# Mutating a minibinder against a Thioclava Hint domain protein

The target was a Hedgehog/Intein (Hint) domain-containing protein from Thioclava.

Target sequence: MAVLRQVLDIDRPDAAPGDALAGGIAAGARVYTLDGALPVEFLEPGDRVVTRAGARRLRRVVSGEYAGSLIRVAPGALGHDRPGAPLLLGPATRLLMRDWRVEVIYGKREALVPAQAMVDGRYVTLGRGRARLYRLEFEAPEVIYADGVEIAAAAAQVRA

Starting binder sequence: MQLLKEVYRSDDPEGRAEAVELAQRLLDAYREQVERRPDEAEEGPRNEVTAEILQEILDEEAAR

A model of the two together, with the target as the first chain:
């Protein structure tokens, strides 16, 4: 398992990606907020975002042009019509997953899985491209909803 | 699952062996948990693609 642990990122659930935007979500993704589902590019610090743990104030937004590997999750690929529209992610963006694969690979009933580890060539695909990516940061680690998909959001670093 | 196939096809014998072992464990779990519970078919399209990739790895290994 030593090789696979590194390749599947099993031992680094909290590690920040080397490129900060590699863990982002693309413009156009609809994030659930108390003001409705809003495009991620419209979010600003202070906005109240729906998280798995309740509503939380957005602390910081990190965004910019990203060029490199991008992961596309097809509509409905994750079941229950999730995502409701194509979802474009950086390769290190982590999804909260709770399926049979997670238990075998990670030894847990649910895990934060990097998008690149989910690539199957058909429903979750890798390509090279350009997109504006956004990372949302909160006071504590949170799980947010982008087009119905649970996405990990990091805590803002108080002093880097 | 594509990363597992890439490890299998690499030049690293330890990684290849690990990939075969994990592929077998995953395919066993697929048959036990997914095929036995078809009412969870909401993730069904990805499940079948996963199983196809796993079976491909095992078939290639058996043919070596």

All structures were computed, so every effect on binding is a prediction rather than a measurement.

## Variant 1: G15M, E42N

Binder G15 grazed target V3, and binder E42 rested on target G79 and H80. With these mutations, binding was expected to decrease relative to the starting design, which remained the incumbent. The variant could not be placed reliably on the target, leaving the cause unclear.

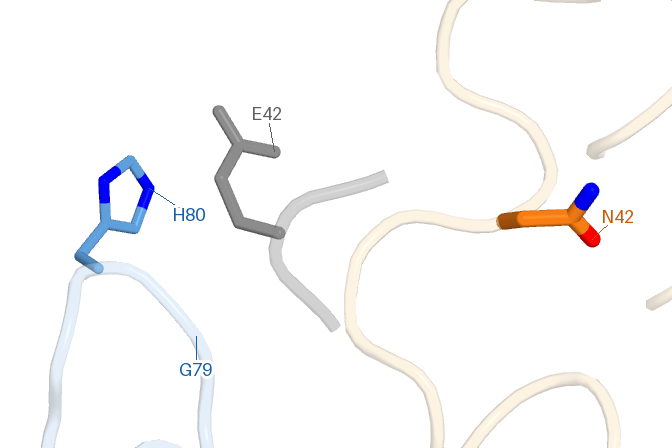
E42N overlaid on the earlier pose near target G79 and H80, with the old side chain gray, the new one orange and target residues blue. Only one of the repeated predictions is pictured each time, with dashes for its possible hydrogen bonds; the description keeps to bonds found in a majority of the models.

## Variant 2: V7W, E18Y, V49Y

Binder V7 touched target L4 and V7, E18 hydrogen-bonded to the target's M1–L4 backbone, and V49 lay against target D120, R122 and Y123. The binder bearing these mutations was predicted to engage less tightly than the incumbent. Its Y49 kept the same neighbors and W7 met target V3 and L4, but Y18 lost the backbone bonds. Glutamate probably suited the exposed amides at the start of the target helix better.

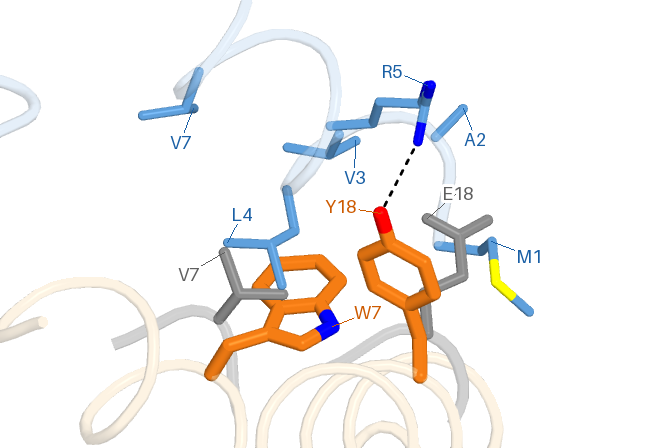
E18Y and V7W beside target M1–R5 and V7.

## Variant 3: G44N, R46T, N47F

Binder G44 had no stable contact, R46 paired with target D99 but sat near the like-charged R101, and N47 hydrogen-bonded to target W100 and R101. With these mutations, predicted affinity rose sharply, and the variant became the incumbent. N44 bonded to the target's G79 backbone, T46 hydrogen-bonded to target R101, and F47 lay across target D99, W100 and R101. Relieved repulsion and aromatic packing may both have helped.

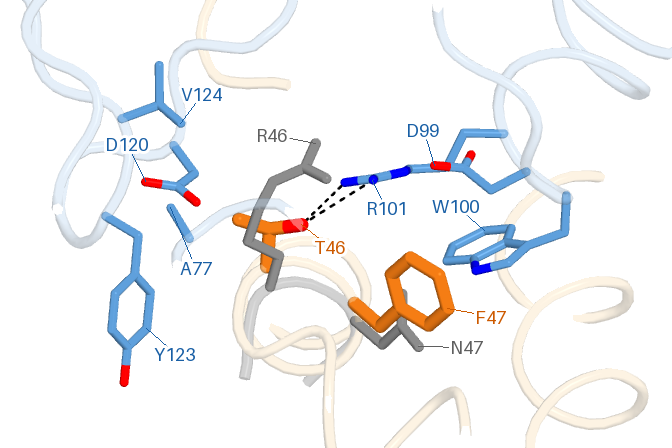
R46T and N47F with target A77, D99, W100, R101 and Y123.

## Variant 4: M1R, P45W, E52Y

Binder M1 made backbone hydrogen bonds with target A117 and V119, P45 touched target A77 and Y123, and E52 formed a salt bridge with target R122. Taking on these mutations was expected to impair engagement severely. No dependable pose emerged to show why, though tryptophan may have been too bulky for the proline's site.

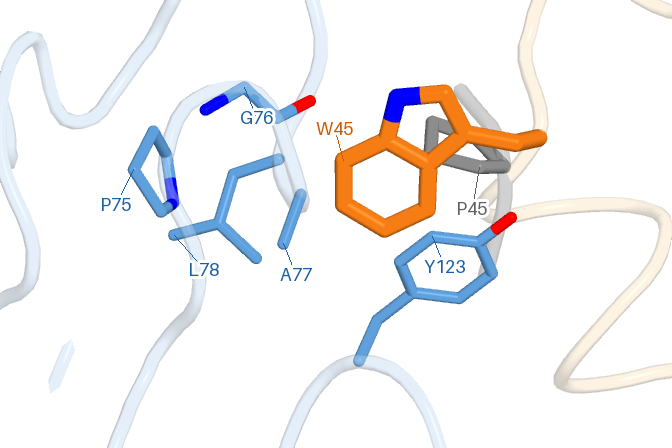
P45W overlaid on the earlier pose near target A77 and Y123.

## Variant 5: E18M, L26Y, Q33F

Binder E18 held the target's N-terminal backbone, L26 sat among target W100, R101, V104 and I105, and Q33 touched target W100. On evaluation, this binder was predicted to bind far more weakly than the incumbent. Its placement was uncertain, so lost hydrogen bonds and crowding by tyrosine remained conjectures.

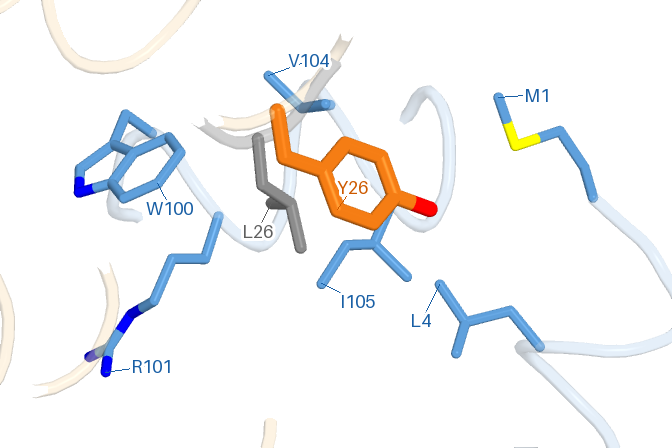
L26Y among target W100, R101, V104 and I105.

## Variant 6: Q2L, A41V

Binder Q2 leaned on target V119 and shared a backbone hydrogen bond with it, while binder A41 had no lasting contact. With both mutations included, binding was expected to increase, and both were carried forward. L2 kept the backbone bond and also reached target D120, whereas V41 stayed off the interface. Broader packing by leucine seemed the likelier cause, although it was not tested alone.

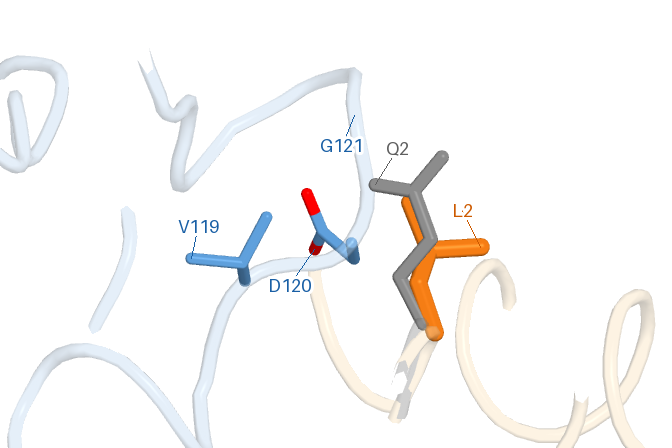
Q2L beside target V119, D120 and G121.

## Variant 7: E18K, E40D

Binder E18 bonded to the backbone of target V3 and L4, and E40 brushed target H80. The modelled binder carrying this pair engaged less tightly than the incumbent. K18 only touched target M1, and D40 found no steady partner. Lysine's side chain cannot accept hydrogen bonds from backbone amides, which plausibly explained the decline.

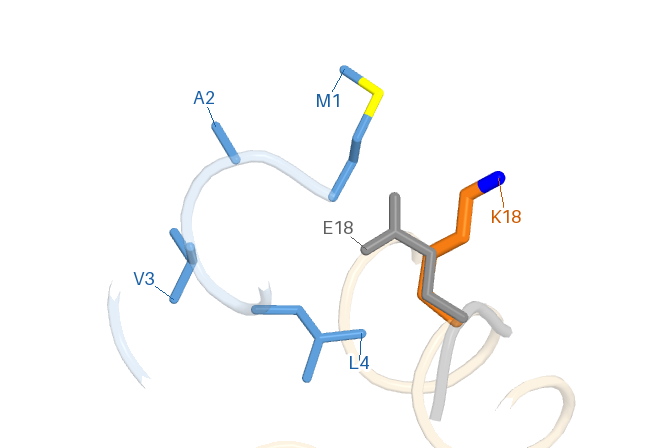
E18K beside target M1–L4.

## Variant 8: L2V, A29Y

Binder L2 contacted target V119 and D120, and A29 sat against target W100. With these mutations, computed affinity fell steeply. V2 retained leucine's partners, and Y29 reached target V104 as well as W100. The contacts did not explain the drop, though tyrosine may have strained a close fit.

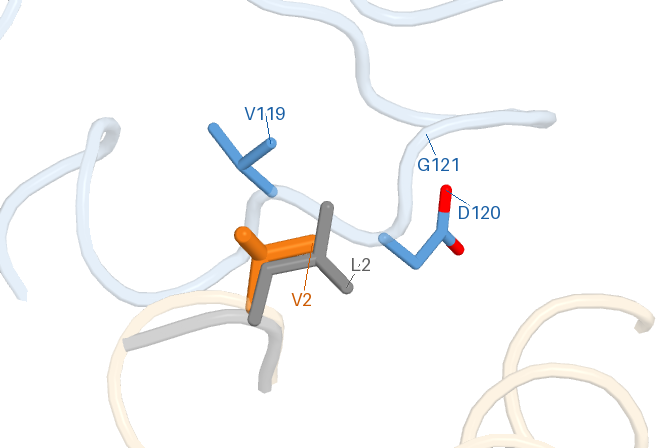
L2V beside target V119, D120 and G121.

## Variant 9: E18A, E40H, N44M

Binder E18 bonded to the target's N-terminal backbone, while E40 and N44 only skimmed the target's L78–H80 loop. Adopting these mutations was predicted to weaken engagement greatly. The pose was too uncertain to interpret, although alanine could not have made glutamate's side-chain hydrogen bonds.

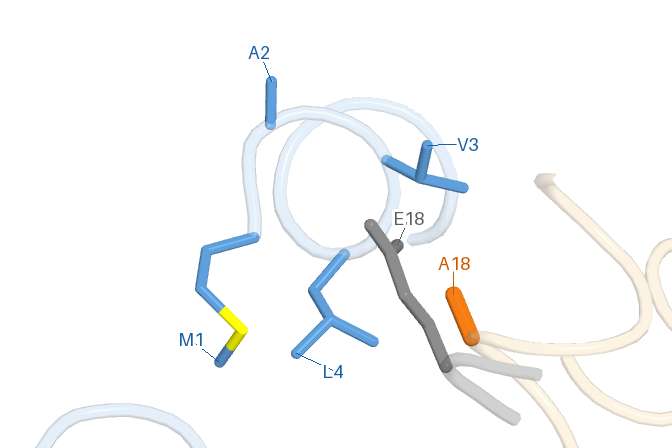
E18A beside target M1–L4.

## Variant 10: F47N, V49A

Binder F47 covered target D99, W100 and R101, and V49 touched target D120, R122 and Y123. This binder was computed to bind much more weakly than the incumbent. N47 regained its hydrogen bonds to target W100 and R101 but packed only against W100, and A49 lost target R122. Those polar bonds apparently did not make up for the reduced packing.

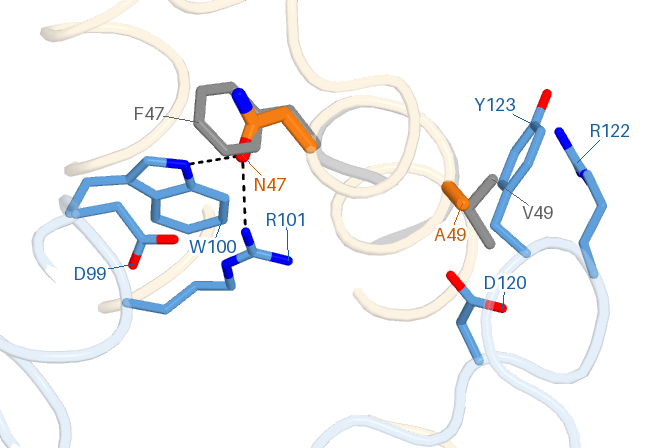
F47N and V49A with target D99–R101, D120, R122 and Y123.

## Variant 11: L26I, E40H, V49L

Binder L26 nestled among target W100, R101, V104 and I105, E40 grazed target H80, and V49 met target D120, R122 and Y123. Once these mutations were made, binding was expected to decrease markedly. I26 lost target R101, H40 brushed target W100, and L49 kept its neighbors. The salt bridge from binder E52 to target R122 also disappeared. That loss and a poorer fit of β-branched isoleucine could each have contributed.

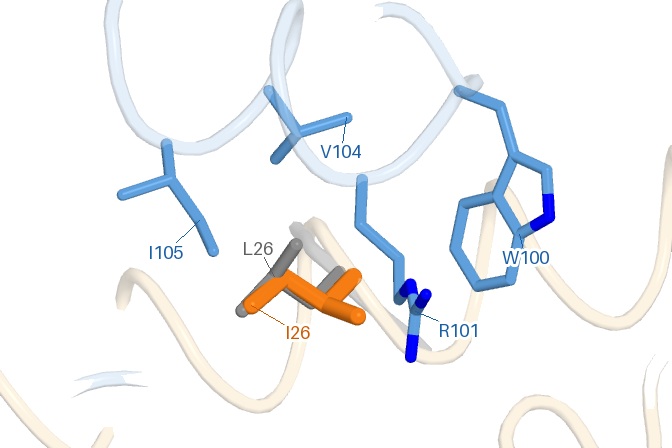
L26I among target W100, R101, V104 and I105.

## Variant 12: E18A, F47T, T50D

Binder E18 bonded to the backbone of target V3 and L4, F47 covered target D99–R101, and T50 touched target W100 and hydrogen-bonded to R101. The binder bearing all three mutations was predicted to engage far less tightly than the incumbent. D50 formed a salt bridge with target R101 near the like-charged D120, A18 lost the backbone bonds, and T47 touched only target W100. The losses probably outweighed any benefit from the bridge.

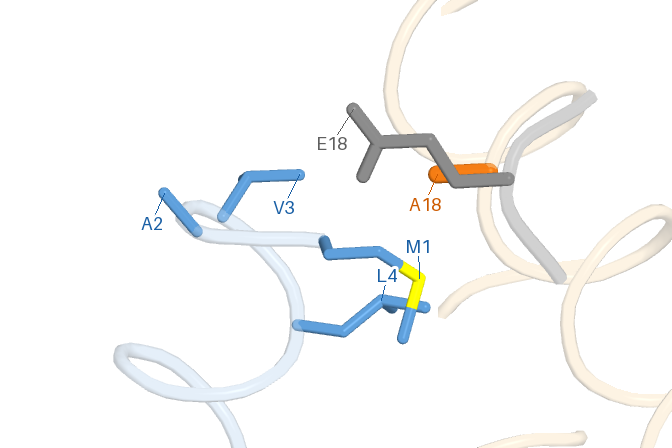
E18A near target M1, A2, V3 and L4.

## Variant 13: Q33E, V49A, T50D

Binder Q33 rested on target W100, V49 on target D120, R122 and Y123, and T50 on target W100 and R101. With these mutations, predicted affinity rose, and the variant became the incumbent. E33 stayed on target W100, A49 kept target D120 and Y123, and D50 formed a salt bridge with target R101 despite the nearby D120. The bridge may have helped, though it was not isolated. The result also suggested that variants 10 and 12 had suffered mainly from mutations other than V49A and T50D.

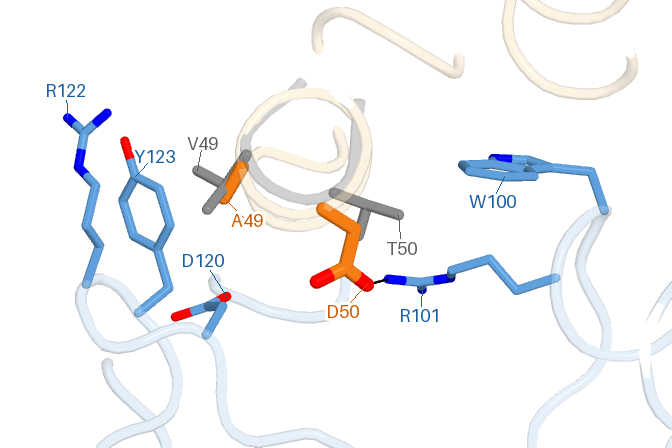
V49A and T50D with target W100, R101, D120, R122 and Y123.

## Variant 14: E33M, F47N, L54V

Binder E33, F47 and L54 all touched target W100, with F47 also reaching target D99 and R101. Taking on these mutations was expected to impair engagement heavily. M33 stayed on target W100 and V54 lost it, while N47 again traded packing for hydrogen bonds. As in variant 10, thinner nonpolar cover around this patch was a likely cause.

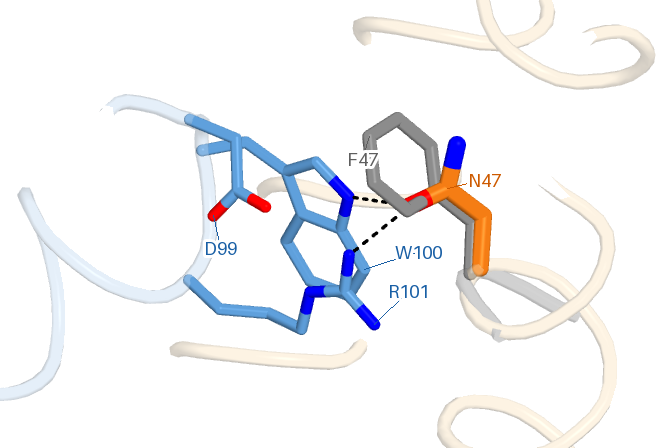
F47N against target D99, W100 and R101.

## Variant 15: V7R, A29G

Binder V7 touched target V3, and A29 touched target W100. On evaluation, this binder was predicted to bind more weakly than the incumbent. Both contacts became marginal, and binder L3 lost target V7. Glycine removed a methyl group from beside the tryptophan and may also have loosened the binder's helix.

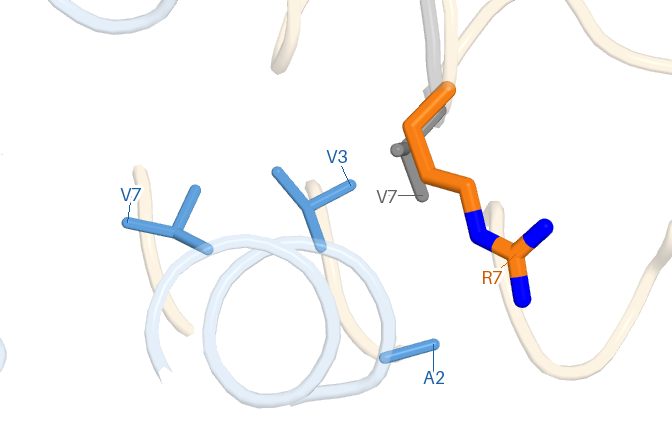
V7R near target A2, V3 and V7.

## Variant 16: L3E, V7R

Binder L3 lay against target V7, Q116 and A117, and binder V7 against target V3. With this pair, binding was expected to stay about level with the incumbent, which was retained. E3 hydrogen-bonded to target Q116 and R7 leaned on target V7, perhaps offsetting the lost packing. Tolerance of V7R here pointed tentatively to A29G as the liability in variant 15.

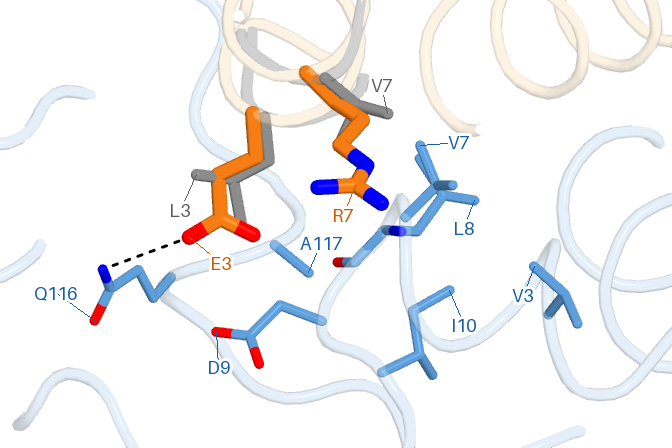
L3E and V7R with target V3, V7, Q116 and A117.

## The final design

Variant 13 was the best overall and was predicted to bind far better than the starting design, with a confidently modelled interface. It carried Q2L, Q33E, A41V, G44N, R46T, N47F, V49A and T50D.

Final binder sequence: MLLLKEVYRSDDPEGRAEAVELAQRLLDAYREEVERRPDEVEENPTFEADAEILQEILDEEAAR

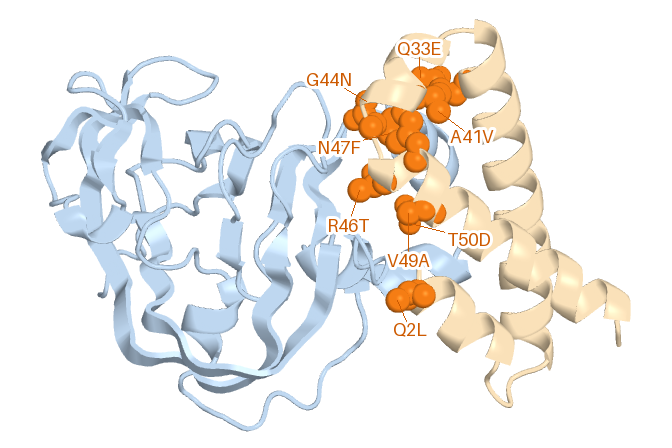
The final complex, with the target pale blue, the binder pale orange and side chains that differ from the start as orange spheres.

## What this target wants from a binder

The predictions favored close nonpolar packing around target W100, supplied by binder L26, A29, Y30, F47 and L54. Beside target R101, they favored neutral T46 and acidic D50. At the edges, binder M1 and L2 made backbone bonds with target V119, N44 bonded to the target's G79 backbone, and compact P45 and A49 rested on target Y123.

The predictions disfavored a small polar residue in place of binder F47, tyrosine or isoleucine at 26, and tyrosine or glycine at 29. Every variant that replaced binder E18 also scored as a weaker predicted binder, arguing for a hydrogen-bond acceptor there, although E18 was not among the final model's steady contacts. Because mutations always came in groups, each of these preferences remains an inference.